Reading a minibinder interface on an AsnC-family regulator

The surface our binder covers combines a helical stretch of the target with the neighboring strands and loops, offering exposed aromatic rings, accessible backbone and a few charged side chains. The target is an AsnC-family transcriptional regulator from Rubrobacteraceae, possibly a single domain of it, and the minibinder has 85 residues.

Target sequence: MVTAIVLVTTESERVQEAAQAIIDIEGVTEAYSVTGPYDLVVMVRIEDFEKLADIVPGKIAQVPGVARTETMVAFRCYSNYDLDRVWSLGFEEE

Starting binder: SEVEFLRLARDFLQKLAGKPDGEIPRGALEFYRQLVDQIERAVNEIEAELGQLSPDDRREAEALIARIRVLIVRVKEKLRVLIAQ

Predicted starting complex, target first:
């Protein structure tokens, strides 16, 4: 499981339109309208790194109203839970 | 986990190094270049903190990192040439 954070800048007044299209892309788990210099924070969770090139430049960046993207890849998670188990199998008690 | 990240990174870099040039979309080249740089940065961070891993995970991580660094050299050169075309 690869987790990526995609920061999205949209054209004026197209944030909702872009967010709705982005959330329909396979691998996108959620999108947030945020304060600050970006319009959306998009969470991507997928099987391998090769799929990121399909999703980010191939799909997210092609959504009408998306002007720019910046991608960060997570390599370590700090949590009270095993997030790999949560994302793959749902939450399980052990 | 860090070891899972390293396994996925190793597998991706092996595939990218071996992929025929014509099968890499030109529109993805800069994304791949930046992704490889991010993987290298992550590998550096993991290597600096190997002592925080279990002994078994540390041994596997050391082996994966050694392989990844060889692959990164090959992939960076491949991408540099392709981008320059």
């Amino acid at each position: 499981m690869v987790t990526a954070i995609v920061l999205v800048t949209t054209e004026s007044e197209r944030v909702q339109e872009a967010a709705q299209a982005i959330i329909d892309i396979e691998g996108v788990t959620e999108a947030y309208s945020v304060t600050g210099p970006y319009d959306l924070v998009v969470m991507v969770r997928i099987e391998d790194f090769e799929k990121l090139a399909d999703i980010v430049p191939g799909k997210i960046a092609q959504v009408p109203g998306v002007a720019r993207t910046e991608t960060m890849v997570a390599f370590r998670c700090y949590s009270n839970y095993d997030l790999d188990r949560v994302w793959s199998l749902g939450f399980e008690e052990e | 986990s860090e070891v899972e990240f390293l396994r996925l990174a190793r597998d991706f870099l092996q595939k990218l190094a071996g992929k025929p040039d014509g099968e890499i979309p030109r529109g993805a080249l800069e994304f791949y270049r930046q992704l490889v740089d991010q993987i290298e940065r992550a590998v550096n961070e993991i290597e600096a903190e190997l002592g925080q891993l279990s002994p078994d995970d540390r041994r596997e991580a050391e082996a994966l990192i050694a392989r990844i660094r060889v692959l990164i050299v090959r992939v960076k050169e491949k991408l540099r040439v392709l981008i320059a075309q």

All structures and binding effects here are predictions drawn from modelled interfaces, and none is measured.

At the start, the binder's first two helices meet the target's Phe49 and Phe75, and the second also reaches the region around the target's Ala53 and Pro57. Each step mutates the best binder so far, which we call the baseline.

Step 1. E45D/E49D shortens two acidic side chains on the binder's second helix. Glu45 rests against the target's Phe75, and Glu49 forms a salt bridge with the target's Arg76. Against the baseline, the variant roughly ties on predicted affinity. Both aspartates keep these contacts, so the extra reach of glutamate appears unnecessary here. The baseline stays as it is.

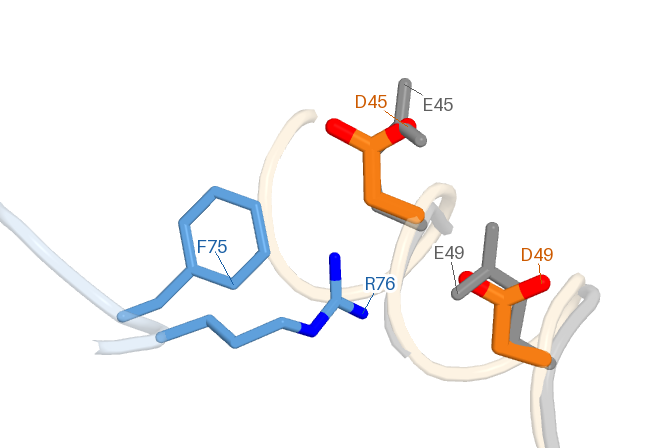
E45D/E49D beside the target's Phe75 and Arg76, with old side chains in gray, new ones in orange and target residues in blue. The close-ups each come from a single predicted structure, whose polar contacts are dashed; the description keeps to bonds found in a majority of the models.

Step 2. I46Q puts a polar amide in place of the binder's Ile46, another neighbor of the target's Phe75. The computed verdict is neutral. Glutamine still lies against the ring, although the binder's Phe5 loses touch with the target's Ala74. Its methylene groups may supply all the nonpolar surface this position needs. The baseline keeps Ile46.

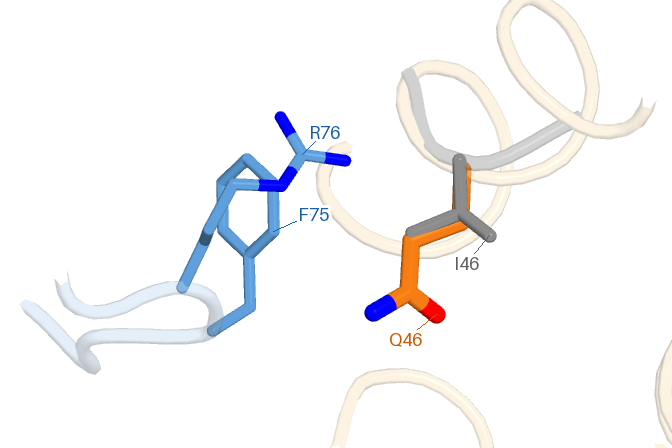
I46Q with the target's Phe75 and Arg76.

Step 3. F31V shrinks the binder's Phe31, a second-helix residue that nestles among the target's Leu52, Ala53, Val56, Pro57 and Thr71. Swapped into the baseline, the change severely impairs predicted binding. Valine reaches only Ala53 and Pro57, and a new contact between the binder's Leu35 and the target's Ala53 does not make up the loss. A short, branched side chain probably leaves much of this largely nonpolar pocket empty. Phe31 stays.

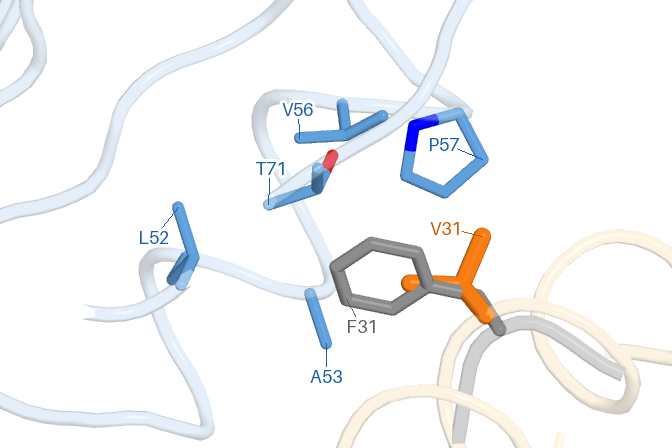
F31V among the target's Leu52, Ala53, Val56, Pro57 and Thr71.

Step 4. A28K/Q34N alters two second-helix positions: Ala28 only grazes the target's Ala53, and Gln34 has no lasting contact with the target. The likely effect is that binding gets stronger. Lys28 lies over Ala53 and forms salt bridges with the target's Glu50 and Asp54, while Asn34 just brushes the target's Thr71. The binder's Tyr32 also gains a hydrogen bond and packing with Glu50. A positive charge beside an acidic patch is a plausible explanation, but neither mutation is tested alone, so the credit belongs to the pair. Both enter the baseline.

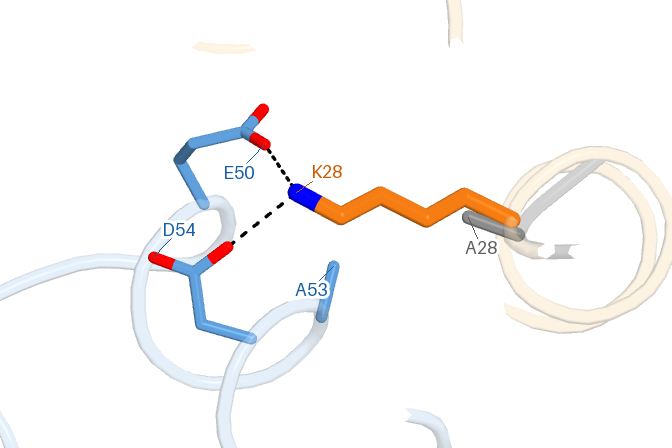
A28K with the target's Glu50, Ala53 and Asp54.

Step 5. E49D now comes by itself, shortening the binder glutamate that pairs with the target's Arg76. Against the new baseline, predicted affinity comes out about even. Aspartate preserves the salt bridge, presumably because a long, flexible arginine can meet a carboxylate at either distance. Glu49 is retained.

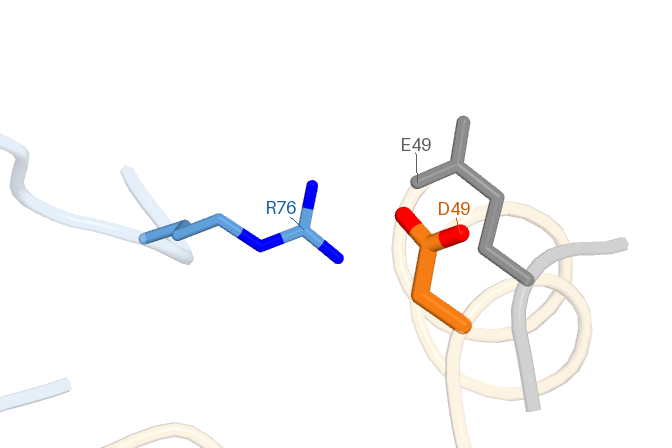
E49D opposite the target's Arg76.

Step 6. L35T/Q38E changes the middle of the second helix, where Leu35 leans on the target's Phe49 and Gln38 hydrogen-bonds to the backbone of the target's Thr71 and Val73. The computed verdict is a loss. Thr35 still touches Phe49, but Glu38 loses the hydrogen bonds and merely skims the target's Thr71, Met72 and Val73. Glutamine can both donate and accept hydrogen bonds, whereas charged glutamate can only accept them. That may explain the result, though the smaller, more polar threonine could also contribute. Neither mutation is kept.

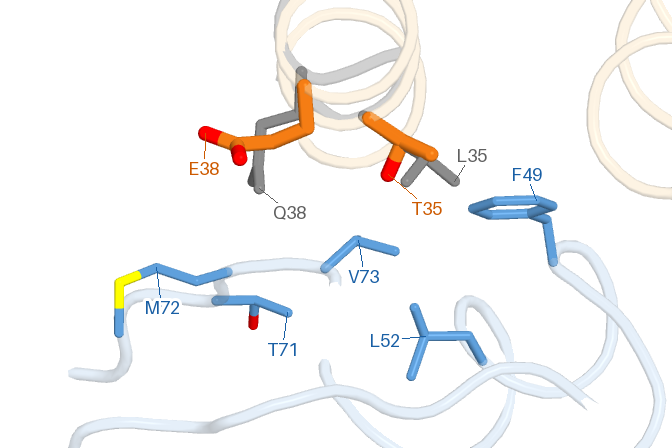
L35T/Q38E with the target's Phe49, Leu52, Thr71, Met72 and Val73.

Step 7. E45Q/E49D removes the charge from the binder's Glu45, next to the target's Phe75, and again shortens the partner of the target's Arg76. Placed in the baseline, the pair does not appreciably alter predicted binding. Both contacts survive, although the binder's Phe5 and Tyr32 no longer pack against the target's Ala74 and Glu50, respectively. Position 45 seems not to need a charge. The baseline is unchanged.

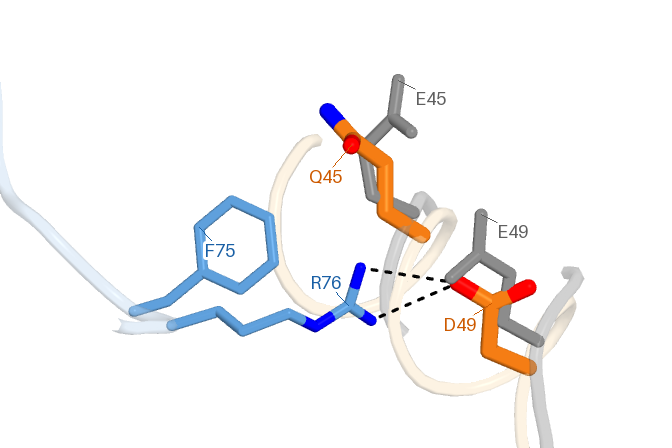
E45Q/E49D near the target's Phe75 and Arg76.

Step 8. N44D adds a negative charge at the binder's Asn44, a second-helix residue with no consistent target contact. Binding is expected to be neither stronger nor weaker. Aspartate also finds no partner on the target, which probably explains the lack of effect. Asn44 remains.

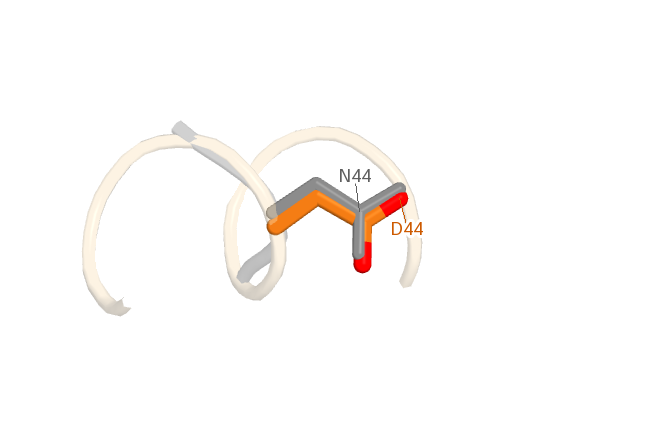
N44D, with no target residue close enough to be drawn.

Step 9. F5I/A9S takes us to the first helix. The binder's Phe5 spans the target's Phe49, Ala74 and Phe75, while Ala9 lies at the very edge of contact with Phe49. Against the baseline, the variant loses on predicted affinity. Ile5 holds only Phe75, and Ser9 remains marginal. The binder's Glu2 also stops packing against the target's Arg76, as does its Tyr32 against the target's Glu50. Isoleucine may be too compact to link the two target rings, but we cannot separate its effect from that of serine. Both mutations are dropped.

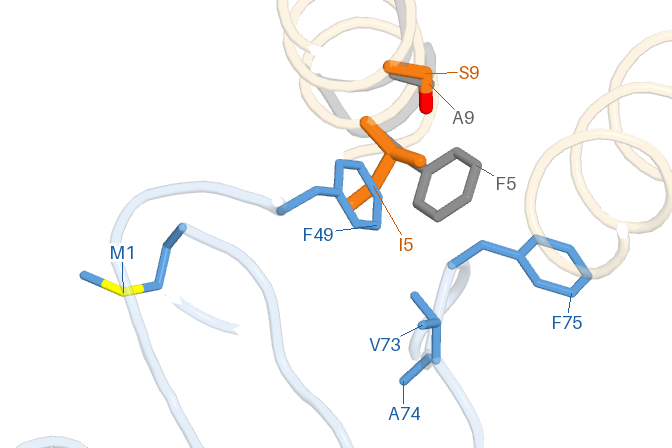
F5I/A9S with the target's Met1, Phe49, Val73, Ala74 and Phe75.

Step 10. F31L/I39L places leucine at two second-helix sites: Phe31, in the pocket between the target's Leu52, Val56 and their neighbors, and Ile39, against the target's Phe49. The modelled result is a loss. Like valine in step 3, Leu31 touches only the target's Ala53 and Pro57. Leu39 keeps its contact, but the binder's Leu35 comes away from Phe49 and its Tyr32 stops packing on the target's Glu50. The repeated pattern suggests that the pocket needs the reach of a ring, although I39L may share the cost. The baseline stands.

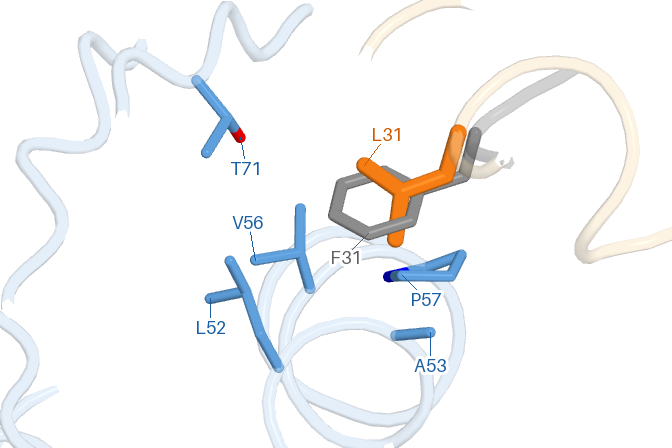
F31L among the target's Leu52, Ala53, Val56, Pro57 and Thr71.

Step 11. K28R/I39Y enlarges two binder residues. Lys28 lies over the target's Ala53 and pairs with its Glu50 and Asp54, while Ile39 touches the target's Phe49. Introduced into the baseline, the changes impair predicted binding. Arg28 keeps Ala53 and Asp54 but gives up Glu50, as does the binder's Tyr32, and the binder's Lys19 pairs with Glu50 instead. Tyr39 stays on Phe49, while the binder's Phe5 trades the target's Ala74 for Val73. Crowding by tyrosine or the rearranged polar contacts could be responsible. Neither mutation is carried forward.

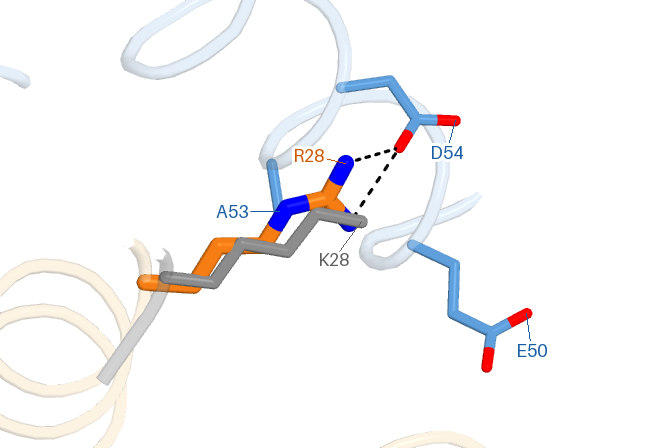
K28R with the target's Glu50, Ala53 and Asp54.

Step 12. F5I/F12M removes two aromatic rings from the first helix. Phe5 contacts the target's Phe49, Ala74 and Phe75, and Phe12 covers the target's Phe49 and Glu50. The likely effect is that binding gets much weaker. The binder shifts on the target: Ile5 now meets Phe75 and Arg76, and Met12 retains only Phe49. The binder's Leu8 moves from the target's Met1 and Phe49 to Phe75, and its Glu4 loses a hydrogen bond to the Met1 backbone. The binder's Lys15 picks up the target's Asp48 and Phe49, without rescuing the design. Together, the two rings probably hold this helix in position, and both stay.

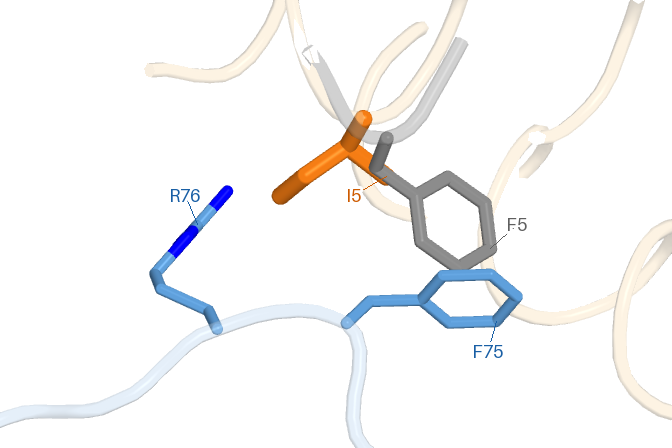
F5I near the target's Phe75 and Arg76, with the old binder laid onto the new pose.

Step 13. E45I puts a hydrophobic side chain where the binder's Glu45 meets the target's Phe75. The variant is about level with the baseline on predicted affinity. Isoleucine makes the same contact, as aspartate and glutamine do, so this position may be too peripheral for its chemistry to matter much. We keep Glu45.

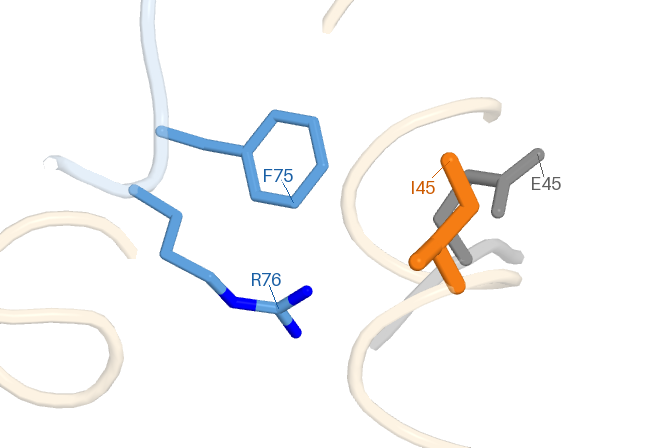
E45I beside the target's Phe75 and Arg76.

Step 14. K19R/K28H replaces two binder lysines. Lys19, in a loop, has only slight contact with the target's Glu50, while Lys28 forms salt bridges with Glu50 and Asp54. The computed verdict is neutral. His28 keeps only its packing on the target's Ala53, and the binder's Tyr32 lets go of Glu50, but Arg19 now forms a salt bridge there. The new pairing may offset the losses, or the Lys28 bridges may matter less than step 4 suggests. Both lysines remain.

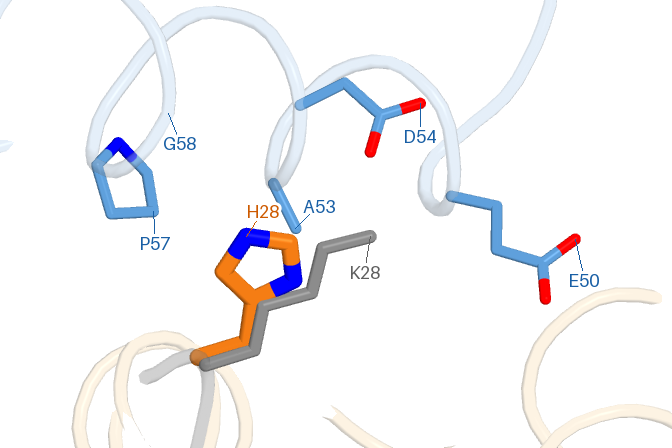
K28H with the target's Glu50, Ala53, Asp54, Pro57 and Gly58.

Step 15. A9Y puts a large ring on the first helix, where the binder's Ala9 scarcely reaches the target's Phe49. Swapped into the baseline, it sharply impairs predicted binding. Tyr9 does pack on Phe49, but the binder's Phe5 loses that contact. The binder's Glu2 no longer packs on the target's Arg76, and its Glu4 loses the hydrogen bond to the target's Met1, although its Lys19 gains a salt bridge with the target's Glu50. Tyrosine seems to compete for space that is already well used: a new contact can displace better ones. Ala9 stays.

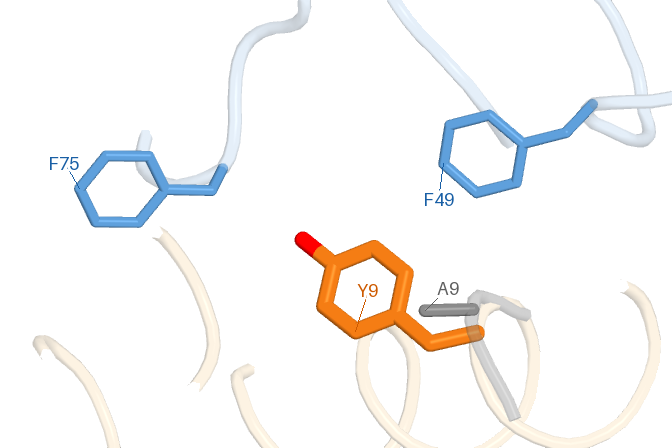
A9Y with the target's Phe49 and Phe75.

Step 16. L8F enlarges the binder's Leu8, which sits on the first helix against the target's Met1 and Phe49. Binding is expected to become far weaker. Phe8 keeps both partners and adds the target's Val2. Elsewhere, the target's Glu50 loses its salt bridge with the binder's Lys28 and its packing with Tyr32, but pairs with the binder's Lys19. These contacts do not readily explain so large a drop, though the rigid ring may simply fit poorly. The baseline keeps Leu8.

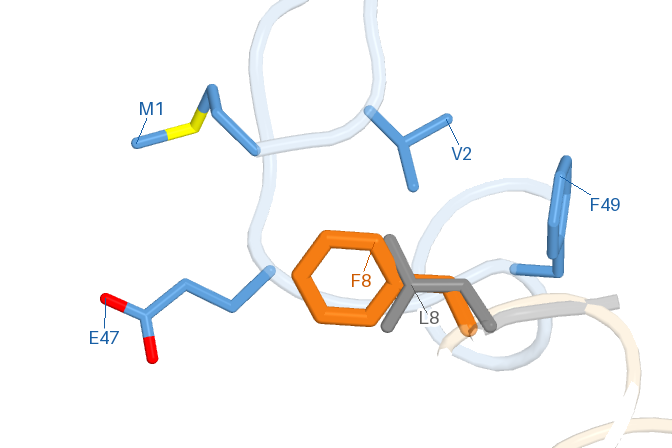
L8F with the target's Met1, Val2, Glu47 and Phe49.

Step 17. G27Y adds a ring near the beginning of the second helix, where the binder's Gly27 is only just within reach of the target's Pro57. Against the baseline, the variant wins on predicted affinity. Tyr27 lies across the target's Pro57 and Gly58, although the binder's Tyr32 stops packing on the target's Glu50. Aromatic rings stack well on proline, and a neighboring glycine leaves room for close approach, so tyrosine probably buries surface that was unused. G27Y joins the baseline.

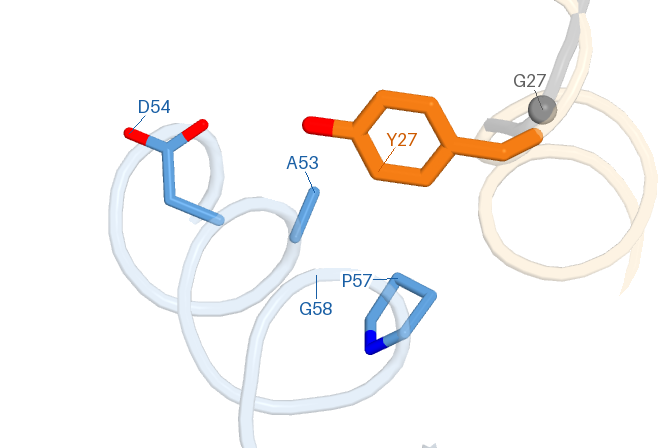
G27Y with the target's Ala53, Asp54, Pro57 and Gly58.

Step 18. G18D/E47D changes the binder's Gly18, on the first helix, and its Glu47, on the second, neither of which has a stable target contact. The modelled result is neutral. Both aspartates also stay clear of the target, presumably leaving the interface much as it is. Neither is adopted.

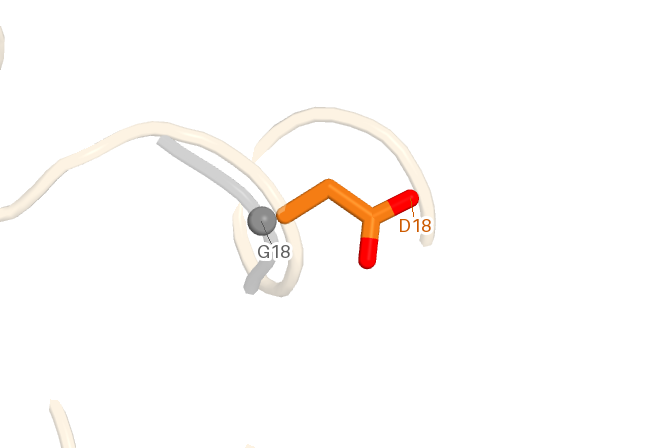
G18D, with no target residue near enough to be drawn.

The best design is therefore the baseline from step 17, carrying G27Y/A28K/Q34N. It is predicted to bind far better than the starting design, and its interface is modelled with confidence.

Final binder: SEVEFLRLARDFLQKLAGKPDGEIPRYKLEFYRNLVDQIERAVNEIEAELGQLSPDDRREAEALIARIRVLIVRVKEKLRVLIAQ

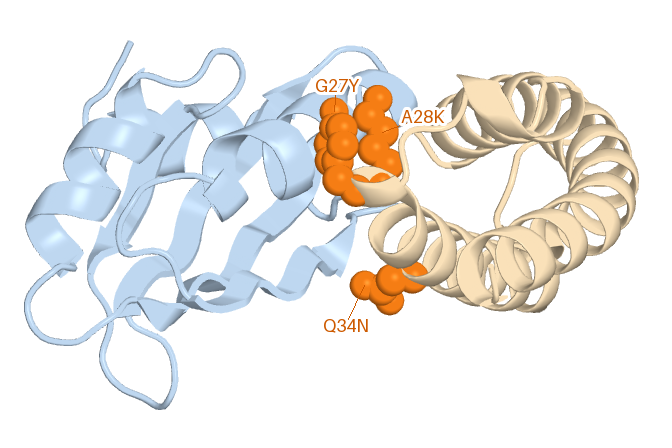
The whole final complex, with the target in pale blue, the binder in pale orange and the side chains that differ from the start as orange spheres.

What does this target want from a binder? The predictions favor a closely fitted hydrophobic core. The binder's Phe31 fills the pocket beside the target's Leu52 and Val56, and its Phe5, Leu8, Phe12, Leu35 and Ile39 surround the target's Phe49, with Phe5 also reaching Phe75. They likewise favor keeping the binder's Gln38, whose amide bonds to the target's backbone. The evidence is most direct for binder positions 8 and 31, since the others change only in pairs.

At the rim, the models favor tyrosine at binder position 27, over the target's Pro57 and Gly58, and lysine at 28, introduced together with Asn34. In the final model that lysine pairs with the target's Asp54 but no longer with Glu50. Binder positions 45 and 46 tolerate both polar and nonpolar side chains, position 49 accepts either acid opposite the target's Arg76, and aspartate at 18, 44 or 47 makes little difference.

The predictions argue against shrinking the binder's core aromatics and against forcing rings into its positions 8 and 9. They favor added bulk where the target offers open surface, with the packing around the target's Phe49 left intact.